# Mutating a nanobody against an XRE family regulator

The target, an XRE family transcriptional regulator from Chryseobacterium (possibly one domain): MAYEKKKTQREIDAENIPDEFGVLKRFYLGVFYVIAVERMHGFRTFCEKHGLDTGNLSRIIKTPTMKFNPQYLSILVVHYGFSAHWLLTGEGPMIVNTEETPEE

The starting nanobody: QVQLQESGGGLVQAGGSLRLSCAASGSVSNIGRMGWYRQAPGKLRELVAAIMSSGRTNYADSVKGRFTISRDNAKNTVYLQMNSLKAEDTAVYYCNAVIVIRGEIYDYWGQGTQVTVSS

A model of the two together, with the target as the first chain:
Amino acid sequence: MAYEKKKTQREIDAENIPDEFGVLKRFYLGVFYVIAVERMHGFRTFCEKHGLDTGNLSRIIKTPTMKFNPQYLSILVVHYGFSAHWLLTGEGPMIVNTEETPEE
Amino acid sequence: QVQLQESGGGLVQAGGSLRLSCAASGSVSNIGRMGWYRQAPGKLRELVAAIMSSGRTNYADSVKGRFTISRDNAKNTVYLQMNSLKAEDTAVYYCNAVIVIRGEIYDYWGQGTQVTVSS
Repeated sequence: MAYEKKKTQREIDAENIPDEFGVLKRFYLGVFYVIAVERMHGFRTFCEKHGLDTGNLSRIIKTPTMKFNPQYLSILVVHYGFSAHWLLTGEGPMIVNTEETPEE
Repeated sequence: QVQLQESGGGLVQAGGSLRLSCAASGSVSNIGRMGWYRQAPGKLRELVAAIMSSGRTNYADSVKGRFTISRDNAKNTVYLQMNSLKAEDTAVYYCNAVIVIRGEIYDYWGQGTQVTVSS
């Protein structure tokens, strides 16, 4: 039996980011995923935890042509185990399994 | 479609142990959080334990030191080892998982399994 959490307006707006801004769209999917997984109270909680400007990131959702600092992607990669490849291209798994044995 | 199937519940004497299992099946990928909640009659559902894909765990204070959560990512299965059980642990235990399917975030719940601890 499945239950779907009711989406906030910010989540709905992020899903409507045009596909030509795929990297940005995947960034917000990743942020909302972390909020759900970590049971954070909301978007402001995530932003405050990582020293991000809540207002700026909210405005970018509505106006995806605004300047977006690509360093923000590293928050998801470094702190939450996201695949940089998936964030940049949408291909492959979203989360990296660190049990894989590196060659070299 | 995703299904969560709990098992391992039952009747046990106080001081005893049980191990709960919950397997996720269907179109599962990117299970970021799995965990156990419980609800006793007349009470609100409460967190028991959760485990992230990173391995990080979170426990209710009432179960720390007695319960251990673990997961097998290859099997999409979460386990709850419950030791030193008390009458207060009597409840329906629900499996929970946060899953991404086709760019959507879902919060799935199992049907629940009864745990009864007799004095």

The site combines the target's N-terminal stretch with a helical, largely hydrophobic patch from L29 to V37, followed by E38 and R39. Numbering is sequential along each chain, without an antibody scheme. All structures and binding outcomes here are predictions, with no measurements behind them.

Each variant is compared with the parent, the best design so far. Only improvements carry forward.

## D to W at position 107

CDR3's D107 forms a salt bridge with target R39. How would a tryptophan version compare?

Result: Lower predicted affinity, with no reliable pose. Losing the charge pair probably hurts.

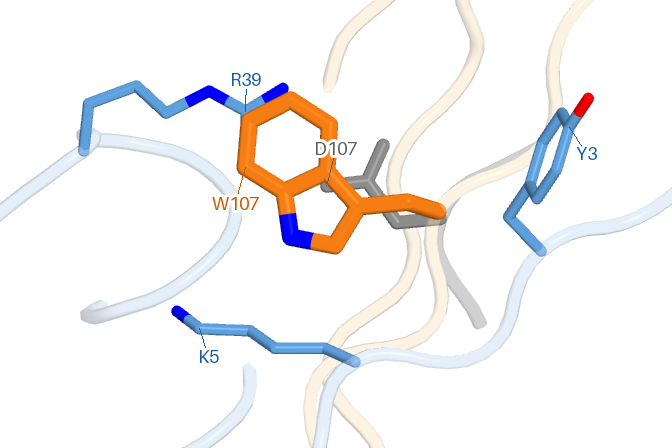
D to W at 107, overlaid on the parent's pose near target K5 and R39 (old side chain gray, new orange, target blue). Each close-up shows one of several predicted models, with close polar atoms joined by dashes; a bond that most other predictions lack is treated as absent in the text.

## E to H at position 104

CDR3's E104 pairs with target K7 but lies near the like-charged E15. What affinity change is expected?

Result: A predicted increase, making this the parent. Histidine touches and hydrogen-bonds to target E15, perhaps relieving repulsion in this pose.

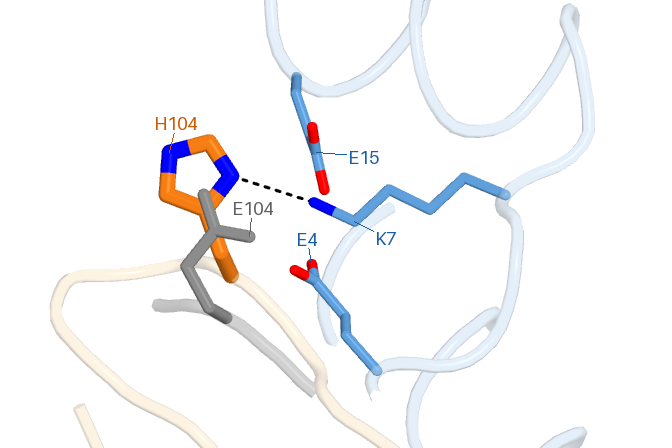
E to H at 104, with target K7 and E15.

## V to K at position 98

CDR3's V98 rests against target A36 and V37. Is lysine favourable?

Result: No, strongly unfavourable in the model, with no dependable pose. This nonpolar patch probably cannot accommodate a long, charged side chain.

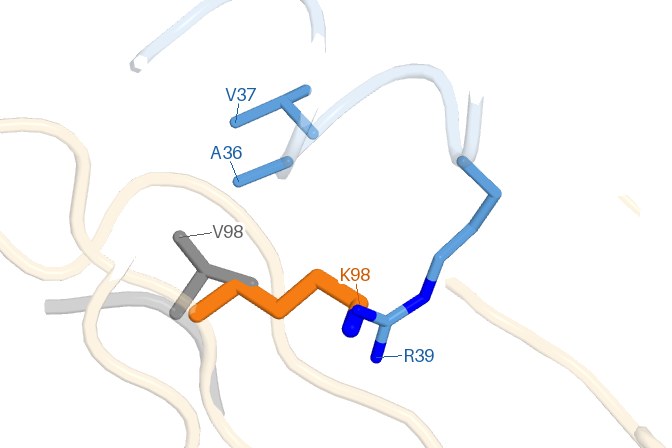
V to K at 98, overlaid on the parent's pose near target A36 and V37.

## G to S at position 32, R to T at position 56

CDR1's G32 grazes target Y33 and V37, while CDR2's R56 pairs with target E38. Do these mutations affect binding?

Result: Predicted binding weakens greatly, and the pose is uncertain. Crowding at 32 or the lost salt bridge could be responsible.

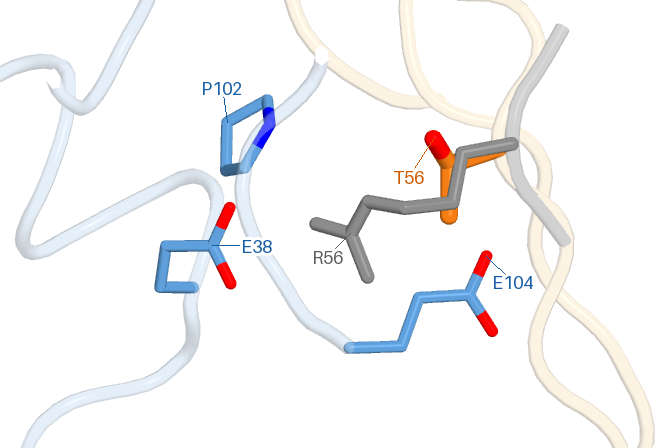
R to T at 56, overlaid on the parent's pose near target E38.

## D to G at position 107

Imagine removing the side chain that pairs binder D107 with target R39. How would affinity compare?

Result: Far lower in the prediction, without a reliable pose. Large and tiny replacements both lose, suggesting that the charge matters.

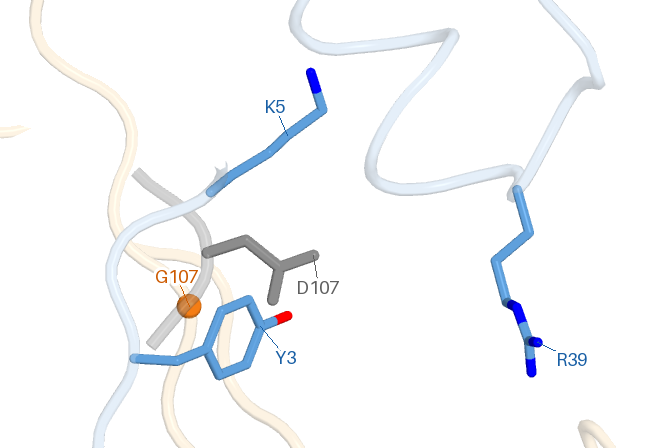
D to G at 107, with target K5 and R39.

## R to S at position 56, H to E at position 104

Binder R56 pairs with target E38, and H104 hydrogen-bonds to target E15. What change is expected?

Result: A large predicted decrease, with no trustworthy pose. Both interactions are given up together, so neither loss can be singled out.

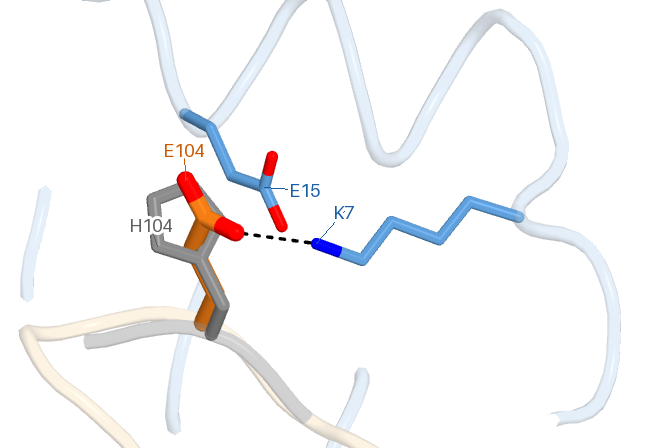
H to E at 104, with target K7 and E15.

## I to Y at position 105

CDR3's I105 nestles against target L29, F32 and Y33. Is tyrosine favourable?

Result: Yes, by prediction, and it becomes the parent. Tyrosine contacts target K5, Y33 and A36, pairing backbones with K5. The pose shifts, adding hydrogen bonds to target K7, Y33 and T98, which may matter more than the ring itself.

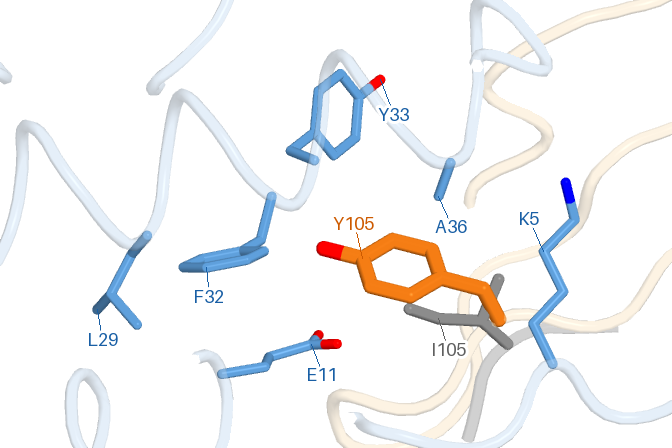
I to Y at 105 near target K5, Y33 and A36, with the old binder overlaid on the new pose.

## S to D at position 54

CDR2's S54 has a backbone hydrogen bond with target T98. Does aspartate affect binding?

Result: Modelled binding weakens. Aspartate only brushes T98, and the pose moves, trading hydrogen bonds to target E4 and K7 for other contacts, possibly a poor exchange.

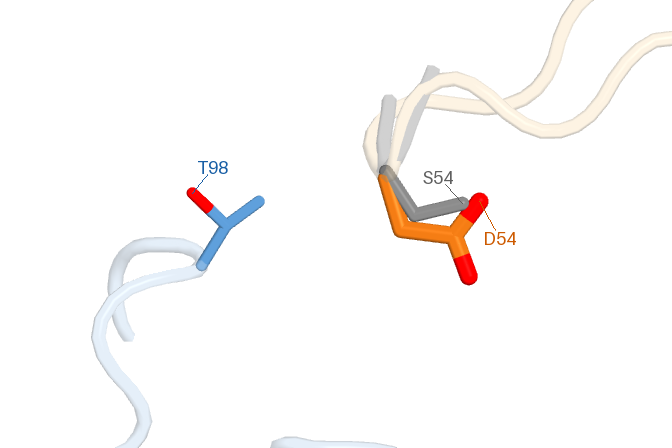
S to D at 54 near target T98, with the old binder overlaid on the new pose.

## M to K at position 52

CDR2's M52 lies against target E38. How would a lysine version compare?

Result: Lower predicted affinity, despite a new salt bridge with E38. Binder V98 loses target V37 and S54 loses its bond to target T98, which may outweigh the gain.

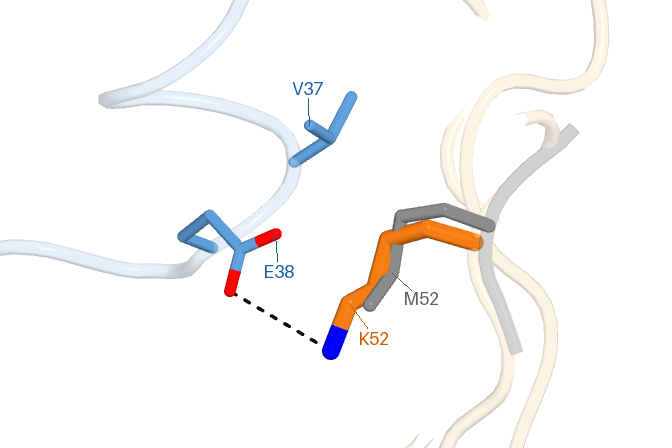
M to K at 52, with target V37 and E38.

## G to S at position 32, H to Y at position 104

Binder G32 skims target Y33 and V37, while H104 now hydrogen-bonds to target E4 and touches K7. What change is expected?

Result: A large computed decrease, with no dependable pose. Both variants carrying S32 fare badly, but neither isolates it.

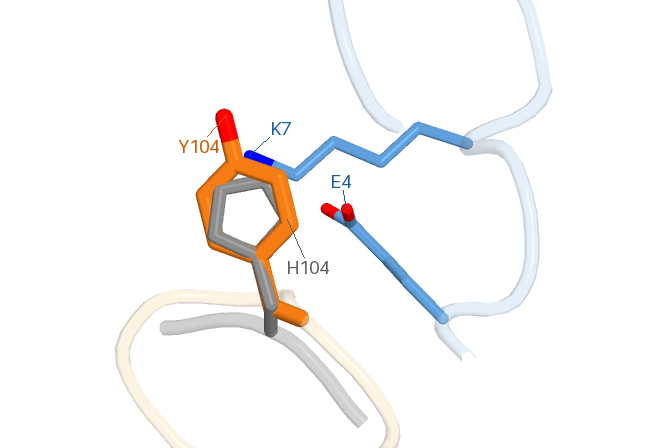
H to Y at 104, with target E4 and K7.

## N to D at position 96, Y to T at position 105

CDR3's N96 hardly reaches target R39, while Y105 contacts target K5, Y33 and A36. Is this pair favourable?

Result: Yes, it is predicted to help and becomes the parent. D96 forms a salt bridge with target R39, and T105 keeps the backbone pairing with K5. Either mutation could supply the gain.

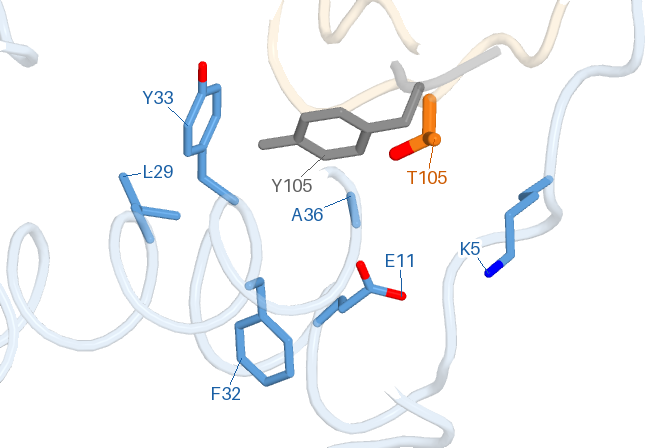
Y to T at 105, with target K5, Y33 and A36.

## G to S at position 55, Y to W at position 108

CDR2's G55 grazes target T98, and CDR3's Y108 rests on target A2. Do these mutations affect binding?

Result: Predicted binding weakens. S55 hydrogen-bonds to target T98 and W108 also reaches target M1, so the contacts do not explain the loss.

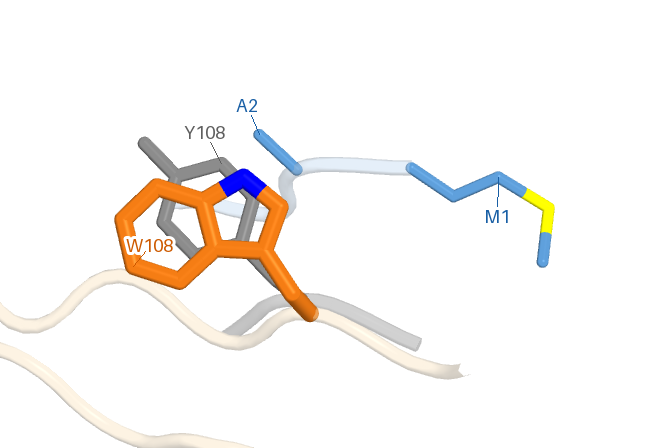
Y to W at 108, with target M1 and A2.

## S to D at position 54, with D96 and T105 present

Binder S54 has its backbone hydrogen bond with target T98. How would aspartate compare in this parent?

Result: Higher predicted affinity, so it carries forward. D54 merely brushes target E100, but the pose shifts: binder Y37 bonds to target R39, V98 gains target A36, and R56 leaves the like-charged target K49. The surrounding rearrangement probably explains the reversed outcome.

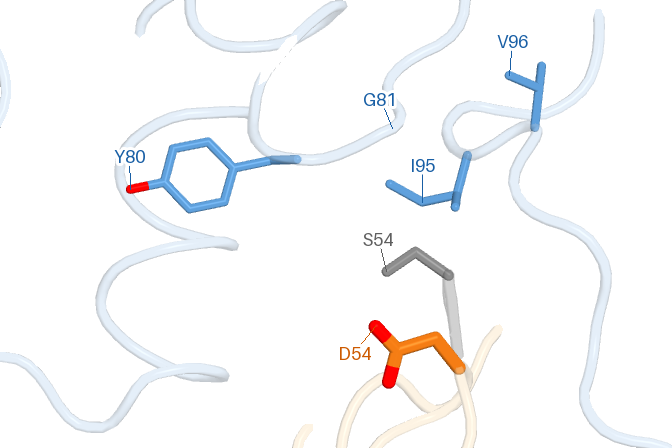
S to D at 54, with target Y80, I95 and V96.

## Y to H at position 106, Y to F at position 108

In CDR3, Y106 contacts target E4 and K7, and Y108 contacts target A2 and E4. What change is expected?

Result: A predicted increase, giving a new parent. H106 adds a hydrogen bond to target E4, while F108 keeps its contacts without the hydroxyl. The bond may help, though neither mutation is tested alone.

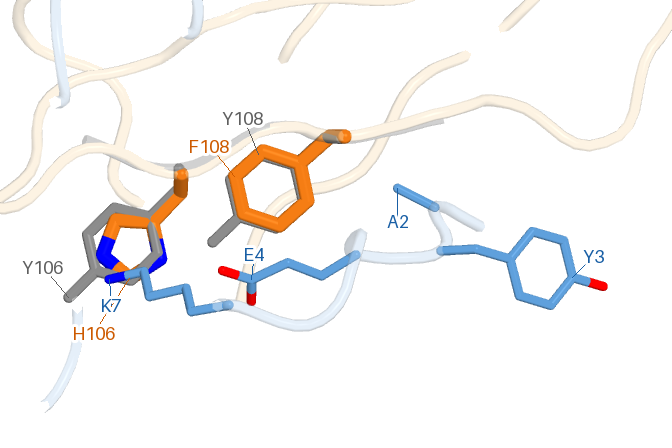
Y to H at 106 and Y to F at 108, with target A2, E4 and K7.

## M to K at position 52, T to N at position 105

Binder M52 now skims target V37, while T105 touches target Y33 and has a backbone hydrogen bond with K7. Is this pair favourable?

Result: No, strongly unfavourable by prediction. K52 pairs with target E38 and N105 adds a bond to target L29's backbone, so these contacts leave the drop unexplained. K52 also lost on its own earlier.

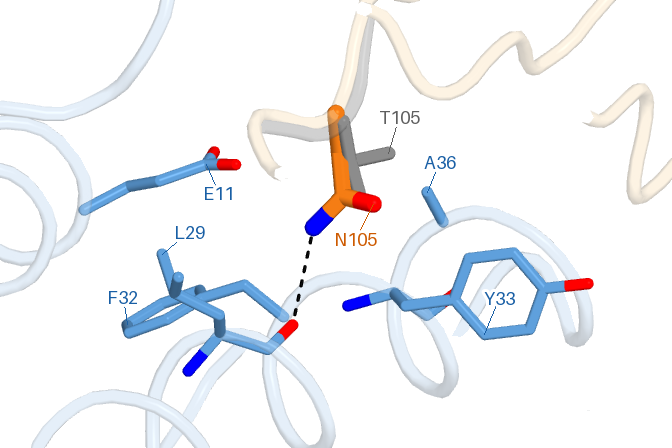
T to N at 105, with target L29 and Y33.

## R to Y at position 33, F to G at position 108

CDR1's R33 hydrogen-bonds to target V37's backbone, close to the like-charged R39. Binder F108 covers target A2 and E4. Do these mutations affect binding?

Result: Computed binding weakens. Tyrosine keeps touching V37 and R39 but lacks the hydrogen bond, and glycine only grazes the target's N-terminus. Either loss could contribute.

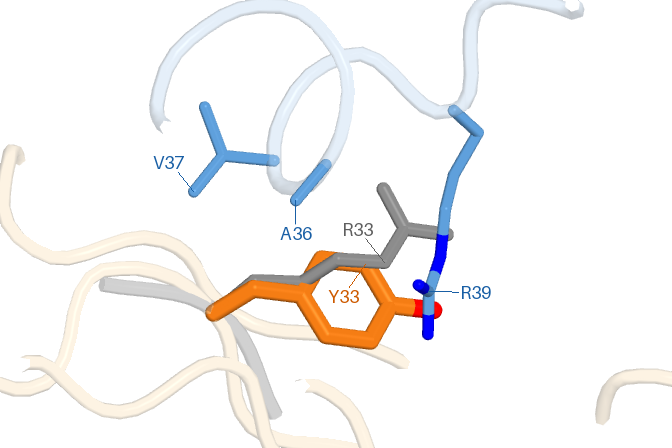
R to Y at 33, with target V37 and R39.

## D to S at position 54

Binder D54 now has no steady target contact. How would a return to serine compare?

Result: Comparable predicted affinity, so the parent stays. Serine has no lasting contact either, suggesting that aspartate has no direct role here.

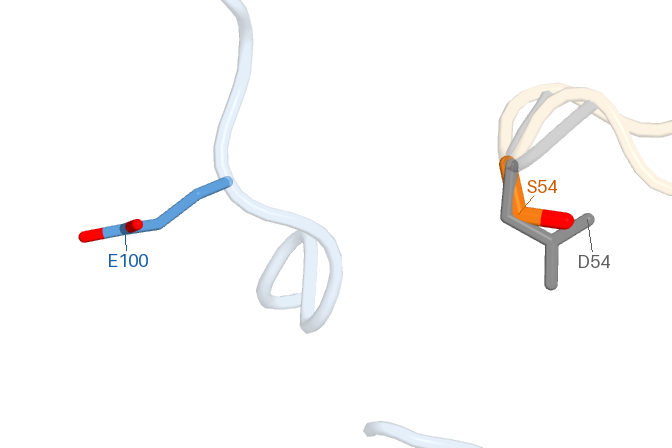
D to S at 54, with target E100.

## T to I at position 105

Binder T105 touches target Y33 and has a backbone bond with K7. What change is expected from restoring isoleucine?

Result: A large predicted decrease. Isoleucine keeps that bond and contacts target L29, F32 and Y33. The contacts offer no explanation, but more hydrophobic contact need not help.

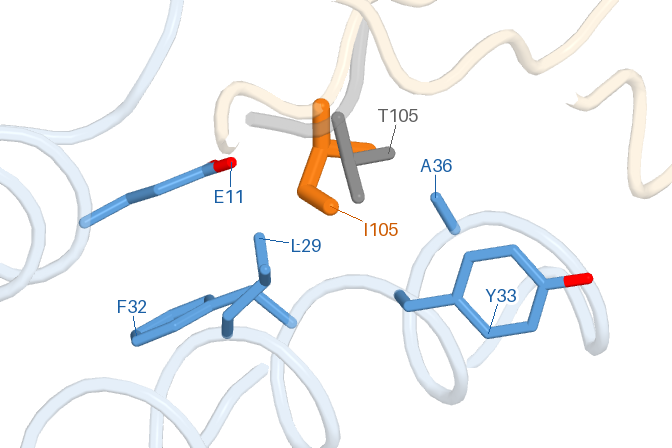
T to I at 105, with target L29, F32 and Y33.

## D to T at position 54, H to E at position 104

Binder D54 lacks a steady partner, and H104 lies against target E15. Is this pair favourable?

Result: Neutral in the prediction, so the parent stays. T54 brushes target I95, T98 and E99, while E104 touches target E15 despite their like charges. Histidine's earlier advantage may depend on context.

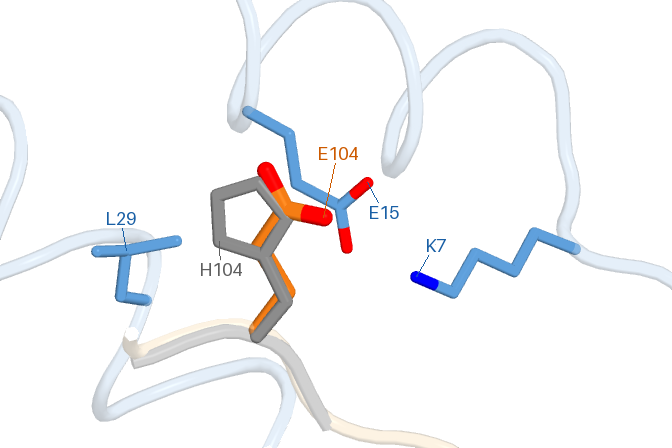
H to E at 104, with target K7 and E15.

## The best design and what the target wants

The best design: QVQLQESGGGLVQAGGSLRLSCAASGSVSNIGRMGWYRQAPGKLRELVAAIMSDGRTNYADSVKGRFTISRDNAKNTVYLQMNSLKAEDTAVYYCDAVIVIRGHTHDFWGQGTQVTVSS

It carries D54, D96, H104, T105, H106 and F108. Its interface is confidently modelled, and its predicted binding is far better than the starting nanobody's.

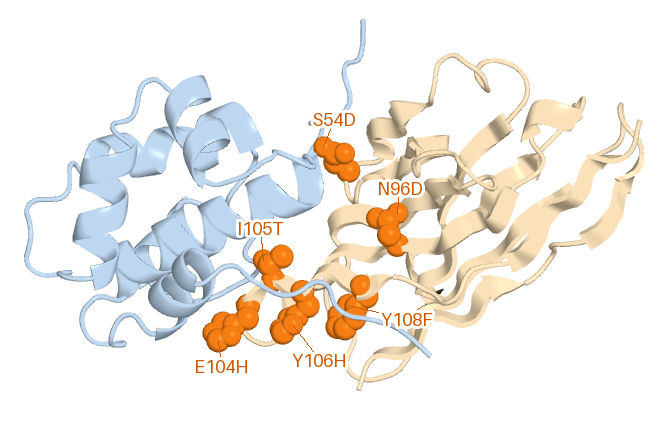
The final complex, target pale blue and binder pale orange, with mutated side chains as orange spheres.

The predictions favour acidic partners for target R39: aspartate at binder 107, probably supported by another at 96. Arginine at 56 pairs with target E38, and arginine at 33 bonds to target V37's backbone, though neither is tested alone. Valines at 98 and 100 cover target Y33, A36 and V37.

Along the target's N-terminal stretch, the favoured design has backbone hydrogen bonds from binder 105, 107 and 109, with small, polar threonine at 105, histidine at 106 and an aromatic ring at 108. Positions 54 and 104 appear more tolerant in this setting.

The predictions argue against replacing D107, placing lysine at 52 or 98, or returning to isoleucine at 105 and, less certainly, against enlarging G32.